# Designing a nanobody against a RidA family protein

The target is a bacterial RidA family protein.

Target sequence: MGRKIYTGKNVGASGPYSHVVDAGEYLFFSGQTAYNAIGYNGEKYDITTQTQKCFSHLSDVMAEANVTLDDVVKVNVYLTSMKYFDEMNAVYKELFKHPFPARTCVAVLELPLEADIEIECTVKRQA

Starting nanobody, numbered sequentially like the target: QVQLVESGGGLVQPGGSLRLSCAASGSLKNLHSEGWYRQAPGEQRESVASMIFKVIPDYADSVKGRFTISRDNAKNTVALQMNSLKPEDTAVYYCHAQLIKSGERVHYWGQGTQVTVSS

Backbone model:
């Protein structure tokens, strides 16, 4: 029995991981940066744009899995500095509504592709 | 049931501007994205601009910097401001919405509005 997976149409996949694994009740999404897009042209983005791009890439994968932001139960936000928190959170506040998903936000030493932010989600299918 | 009604198409000279509007009726619960597609005669329908999760704009490369998508949440409308129009922008423009209902993707389309860019 292999893993049930879905693949976003506009998101790059160049390593030993899936965009999402469907484990039935729960779906586990790989973290996304702004820079893992098919056709990315090398442009560097500010934190607001990087945050938006992370969620855009997640949205592409969510569409293939037939789930939405309302199904998200946990978000992990990885920053290269906590000084980016307010800018990230301003975008985040616009995307989620009460009741909010659980969240972890931490600073890490580095992220792939020289990103300053990476975001991953966990989804629970609604009955 | 969602219904989408476009307005604002017409004839304009190259370099001109038009503003398209799309009014949605019905429930947009579980909206994934909404926006605009276009289809020129003999061509496939292509994405032009979309608003993901009501917040995040996304544009086709051919329109970046010239077109701006916006949403009025109070009126439940999405608009496309089209500046610096070129003859290759001539097409029927369709409003589109994608929702997730009962674990399935559901697509809604408007009737289309003609945009013609010609001298």
């Amino acid at each position: 029995m292999g893993r049930k997976i879905y693949t976003g149409k506009n998101v790059g996949a160049s390593g030993p991981y899936s965009h999402v694994v469907d484990a039935g009740e729960y779906l586990f999404f790989s973290g996304q940066t702004a820079y893992n897009a098919i056709g990315y042209n090398g442009e560097k983005y500010d934190i607001t744009t990087q945050t938006q791009k992370c969620f855009s890439h997640l949205s592409d994968v969510m569409a293939e899995a037939n789930v939405t932001l309302d199904d998200v139960v946990k978000v992990n936000v990885y920053l290269t500095s906590m000084k980016y928190f307010d800018e990230m959170n301003a975008v985040y506040k616009e995307l989620f509504k009460h009741p909010f998903p659980a969240r972890t936000c931490v600073a890490v030493l580095e992220l792939p592709l020289e990103a300053d932010i990476e975001i991953e989600c966990t989804v629970k299918r609604q009955a | 049931q969602v219904q989408l009604v476009e307005s604002g198409g017409g004839l304009v000279q190259p370099g001109g501007s038009l503003r398209l509007s799309c009014a949605a009726s019905g429930s947009l619960k579980n909206l994934h994205s909404e926006g605009w597609y276009r289809q020129a005669p003999g061509e496939q329908r292509e994405s032009v601009a979309s608003m993901i999760f009501k917040v995040i704009p996304d544009y086709a490369d051919s329109v970046k910097g010239r077109f701006t998508i916006s949403r009025d949440n109070a009126k439940n409308t999405v608009a496309l401001q089209m500046n610096s129009l070129k003859p290759e922008d001539t097409a029927v423009y369709y409003c589109h919405a994608q929702l997730i209902k009962s674990g399935e993707r559901v697509h809604y389309w408007g009737q289309g509005t003609q945009v013609t860019v010609s001298s």

All structures and effects described here come from computer prediction, and none has been measured.

## The binder's CDR2

Problem: Is the interaction with the target likely to be reinforced by F53→L?

Solution: No, it is predicted to be greatly undermined. In the starting design, our reference, binder F53 rests against target S59, L69 and L95. The mutant cannot be placed reliably, which suggests that leucine fills this largely hydrophobic site less well than an aromatic ring.

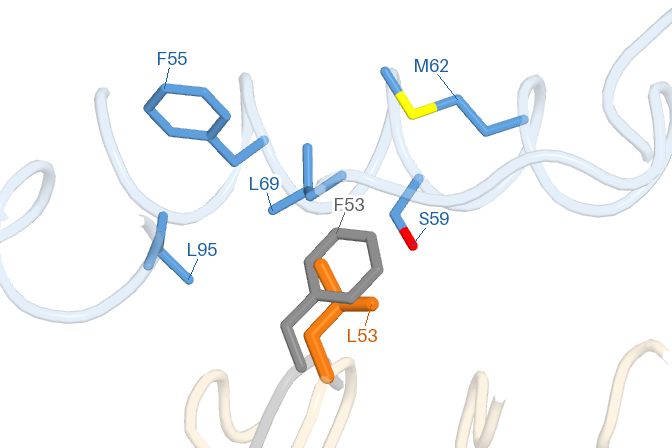
F53→L near target S59, L69 and L95, with the old side chain gray, the new one orange and target residues blue. These views use one predicted model apiece and draw its polar contacts as dashes; the text counts only contacts that most of the models share.

Problem: Is it worth pairing F53→L with R105→N in CDR3?

Solution: Probably not; binding is predicted to fall sharply. Binder R105 lies against target A63, forms a salt bridge with E64 and hydrogen-bonds to N66. Neutral asparagine cannot keep that bridge, but F53→L alone already leaves the binding mode uncertain, so its share is unknown.

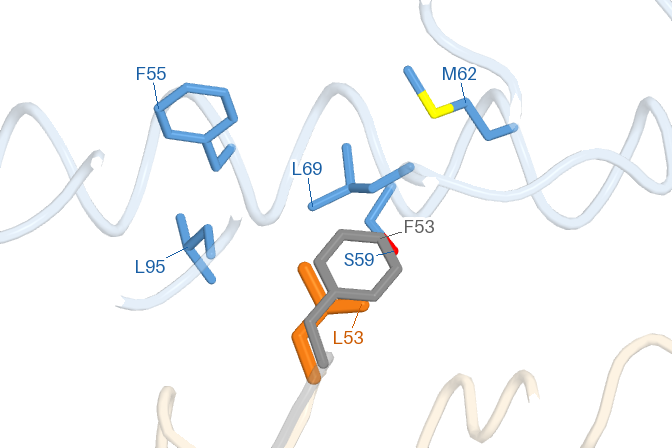
F53→L beside target F55, S59, L69 and L95.

Problem: Is F53→I a gain, a loss or a wash?

Solution: A large predicted loss, again without a dependable placement. Isoleucine is hydrophobic but smaller than phenylalanine, so the site by target L69 and L95 seems to need size and shape as well as greasiness.

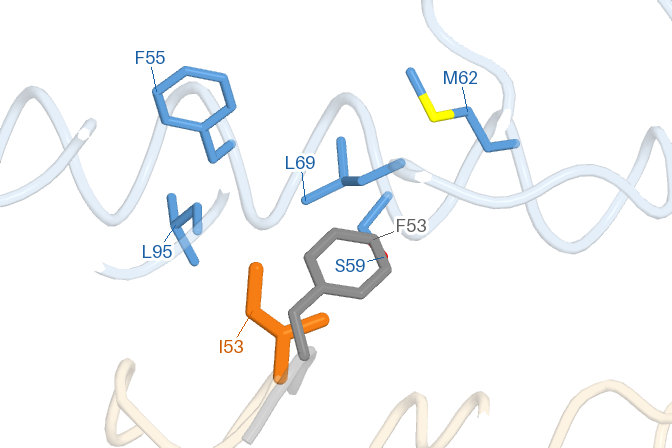
F53→I beside target S59, M62, L69 and L95.

Problem: F53→L with V55→D would impair recognition of the target. True?

Solution: True, recognition is predicted to suffer badly, and no clear binding mode emerges. Binder V55 touches target E94 and L95, where aspartate would bring a negative charge next to an acid and a leucine. That looks unfavorable, although F53→L could account for the result alone.

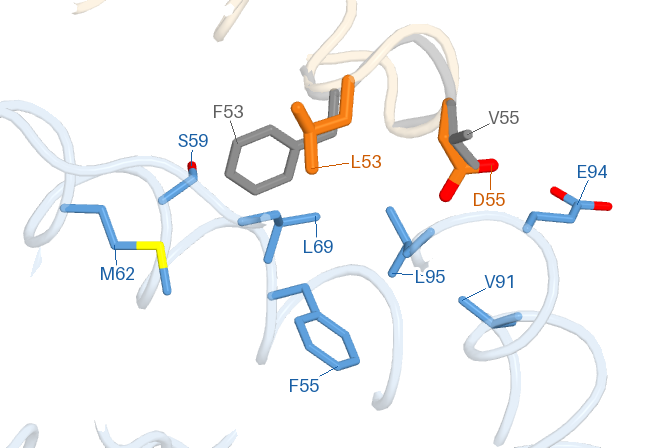
F53→L and V55→D, overlaid on the reference pose near target L69, E94 and L95.

## CDR3 and the neighboring loops

Problem: Does the G103→N mutant gain or lose affinity?

Solution: Neither; predicted affinity is about unchanged. Binder residue 103 hydrogen-bonds to target N66 through its backbone, which asparagine does just as glycine does. The reference stays as it is.

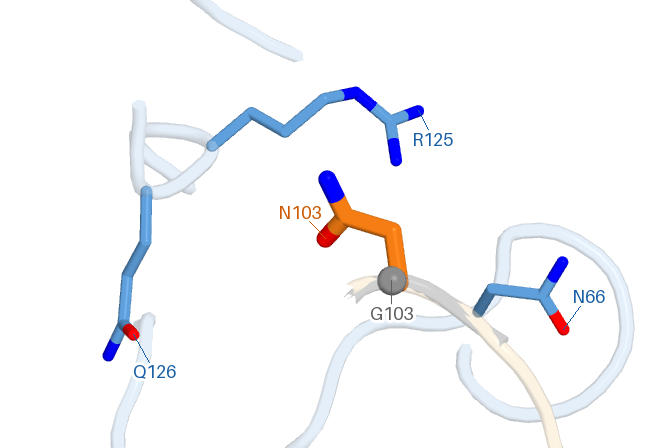
G103→N beside target N66, R125 and Q126.

Problem: Is H32→S in CDR1, together with I56→N in CDR2, likely to harm binding?

Solution: Yes, severe harm is predicted, and the mutant finds no convincing position. Binder H32 hydrogen-bonds to the backbone of target S59 and touches S59 and A63, while binder I56 nestles against target Q52, F55 and L95. Serine may be too short and asparagine too polar, but their effects cannot be separated.

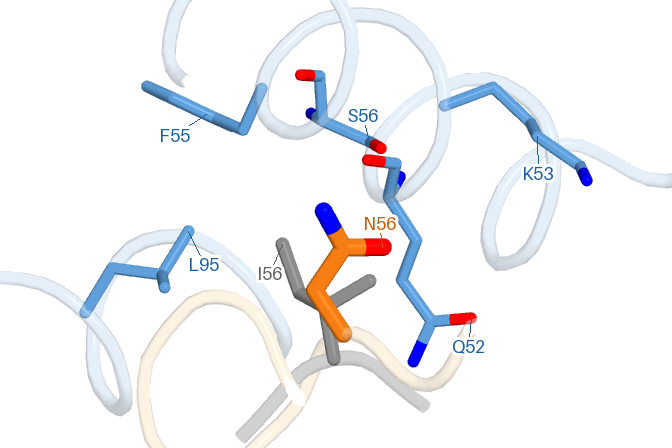
I56→N, overlaid on the reference pose near target Q52, F55 and L95.

Problem: Are G103→H and R105→Y together likely to reinforce the interaction?

Solution: No, the model has it strongly undermined, with no trustworthy placement. Rings now occupy both binder positions that hydrogen-bond to target N66, and the charge that pairs with E64 is gone. This mutant alone cannot show which replacement matters.

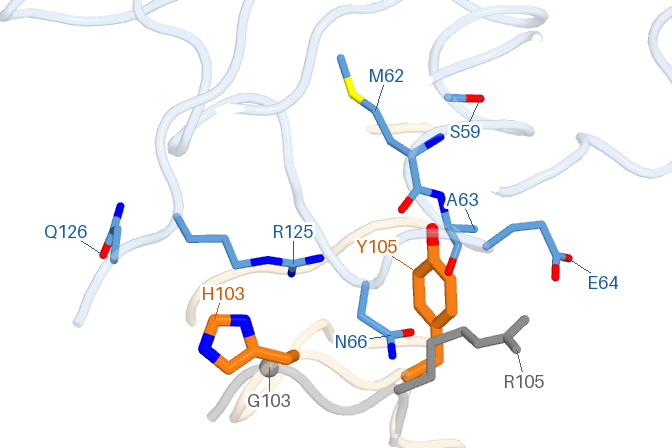
G103→H and R105→Y, overlaid on the reference pose near target A63, E64 and N66.

Problem: Is R105→Y worth making by itself?

Solution: Probably not; a steep fall in binding is predicted. This replacement is enough to leave the binding mode unresolved. A bulky, rigid tyrosine presumably fits poorly where flexible arginine reaches target A63, E64 and N66.

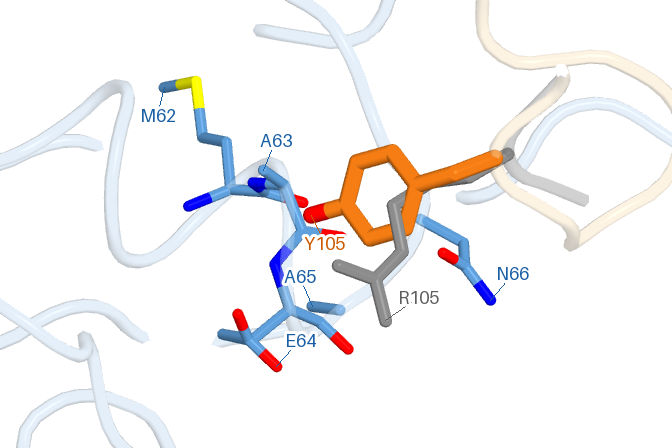
R105→Y, overlaid on the reference pose near target A63, E64 and N66.

## CDR1 and CDR3 around target residues 59 to 66

Problem: Does H32→Q come out as a gain, a loss or a wash?

Solution: A predicted gain. Histidine's backbone hydrogen bond to target S59 and its packing on S59 and A63 give way to a glutamine hydrogen bond with S59 itself. The flexible amide may meet this serine at a better angle. This mutant becomes the reference.

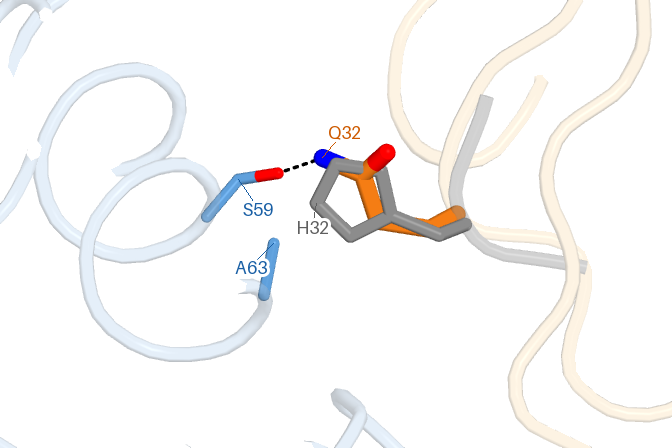
H32→Q beside target S59 and A63.

Problem: S33→R with G103→N would impair recognition. True?

Solution: Not true; recognition is predicted to improve. Binder S33 has no lasting contact, whereas arginine reaches target D60 and forms a salt bridge. Binder N103 keeps the backbone bond to target N66. Since G103→N is neutral in the starting design, the bridge is the likelier cause. Both replacements join the reference.

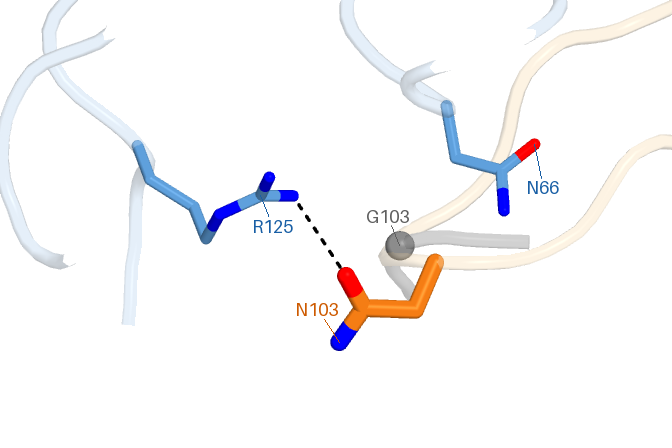
G103→N beside target N66 and R125.

Problem: Does the mutant with R33→H and R105→G gain or lose affinity?

Solution: It loses predicted affinity. Binder H33 trades the salt bridge with target D60 for a hydrogen bond to S59. Binder G105 escapes arginine's closeness to the like-charged target K9, but gives up the A63 contact and E64 bridge, offering only a backbone bond to N66. Either lost bridge could contribute.

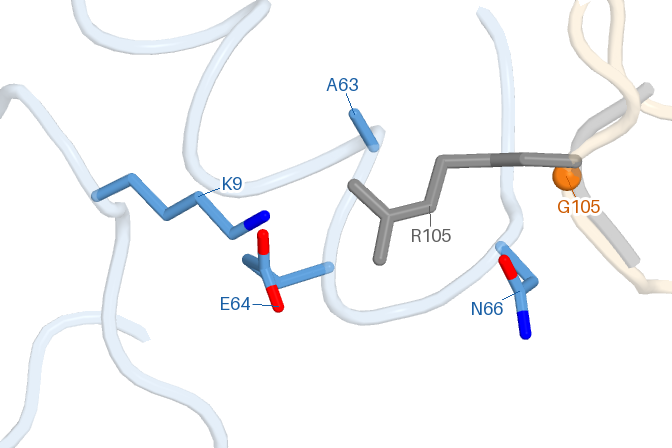
R105→G beside target K9, A63, E64 and N66.

Problem: Is combining N30→G, Q98→L and R105→K likely to be harmful to binding?

Solution: No, it is predicted to be beneficial. Binder K105 hydrogen-bonds to target N66 and the backbone of A63, dropping both the E64 bridge and the close approach to K9. Binder G30 only grazes target T68, which asparagine leans on, and L98 loses glutamine's faint contact with target A63. Relief of charge repulsion is plausible, but no replacement is isolated. All three enter the reference.

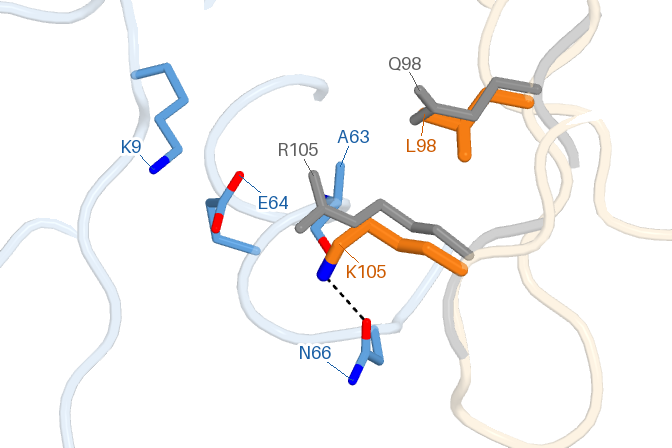
R105→K and Q98→L near target K9, A63, E64 and N66.

## Across the three loops

Problem: Is the interaction likely to be reinforced by E34→W with F53→L?

Solution: No, it is expected to be much weakened. Binder residue 34 makes no stable target contact before or after. L53 keeps phenylalanine's partners and adds target F55, while binder I100 picks up target A63. These contacts do not explain the drop, though it echoes the other F53→L mutants.

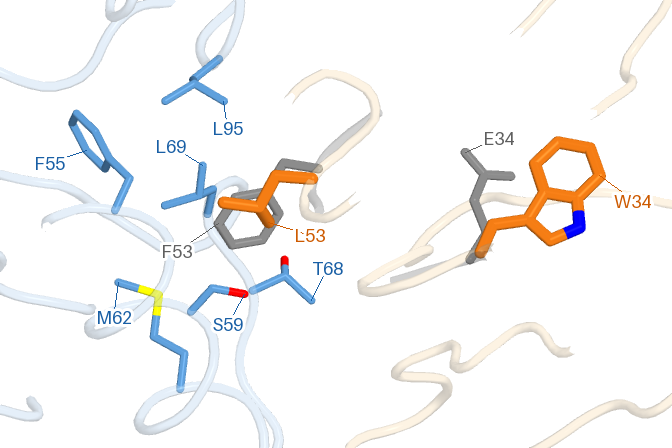
F53→L and E34→W, shown with target F55, S59, L69 and L95.

Problem: Would N103→E be worth it?

Solution: Probably not; binding is predicted to fall. The binder's backbone bond to target N66 survives, so the contacts give no reason. Glutamate's charge or length may suit this spot less well than glycine or asparagine.

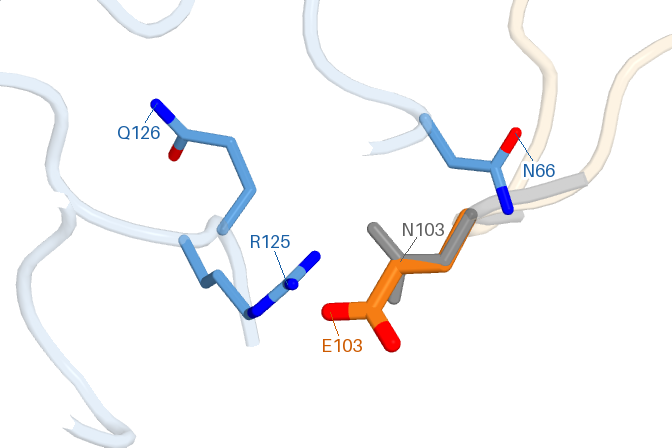
N103→E beside target N66, R125 and Q126.

Problem: G30→Q with I52→Q: gain, loss or wash?

Solution: A large loss in the model. Binder Q30 merely brushes target T68 and D70. Q52 keeps isoleucine's contact with target S56 and adds hydrogen bonds to S56, S59 and D60, but binder F53 loses touch with target L95. The new polar bonds may come at the expense of hydrophobic packing, though neither replacement is tested alone.

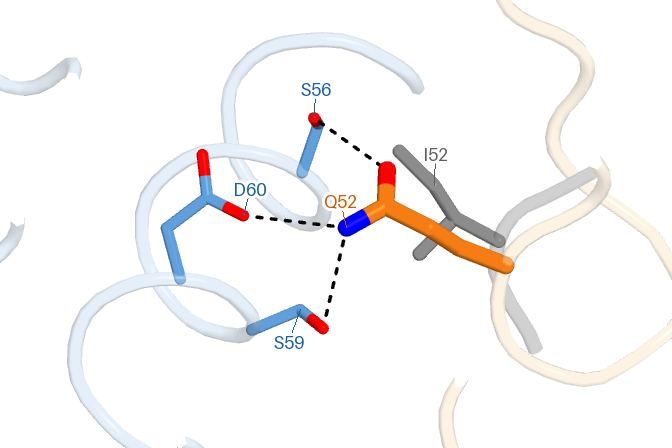
I52→Q beside target S56, S59 and D60.

Problem: F53→L, K101→E and S102→R together would impair recognition. True?

Solution: True, recognition is predicted to be impaired. Binder L53 retains target S59, L69 and L95, and binder residues 101 and 102 make no persistent contact in either form. Binder Q32 even gains a hydrogen bond to target D60, and I100 a contact with A63. The contacts leave the loss unexplained; a poorer fit of leucine remains a candidate.

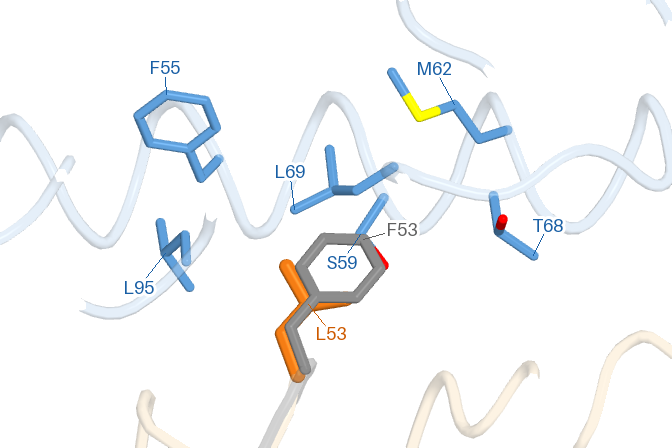
F53→L beside target S59, M62, L69 and L95.

Problem: Does the mutant with I52→V and K105→S gain or lose affinity?

Solution: It is computed to lose affinity. The shorter binder V52 only skims target S56 and S59, where isoleucine sits firmly on S56. Binder S105 keeps the hydrogen bonds to target A63 and N66 and adds one through its backbone. Looser packing or the missing positive charge could be responsible.

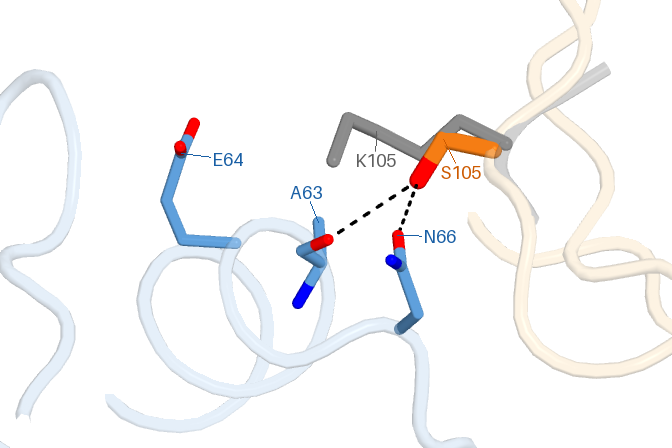
K105→S beside target A63, E64 and N66.

## The interface as a whole

The best design carries N30→G, H32→Q, S33→R, Q98→L, G103→N and R105→K. It is predicted to bind far better than the starting nanobody, with moderate confidence in the modelled interface.

Final sequence: QVQLVESGGGLVQPGGSLRLSCAASGSLKGLQREGWYRQAPGEQRESVASMIFKVIPDYADSVKGRFTISRDNAKNTVALQMNSLKPEDTAVYYCHALLIKSNEKVHYWGQGTQVTVSS

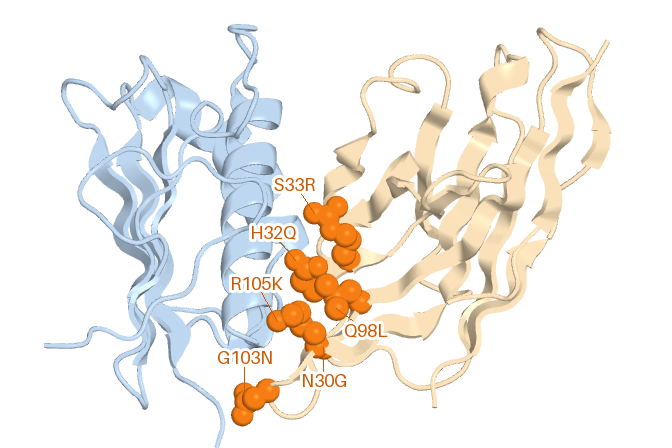
The final complex, with the target pale blue, the binder pale orange and side chains that differ from the start as orange spheres.

The predictions favor a hydrophobic CDR2: I52 on target S56, V55 on E94 and L95, I56 on Q52, F55 and L95, and especially aromatic F53 on S59, L69 and L95. In CDR1 they favor glutamine at 32 to hydrogen-bond with target S59, and arginine at 33 to pair with D60. In CDR3, I100 covers target N66, V67 and T68, position 103 accepts glycine or asparagine for its backbone bond to N66, and a flexible, positive lysine at 105 serves A63 and N66.

They argue against leucine or isoleucine at binder position 53, glutamate at 103 and tyrosine at 105. Polar replacements at 52, 55 and 56, and smaller residues at 52 and 105, also look unpromising, although these appear only alongside other replacements.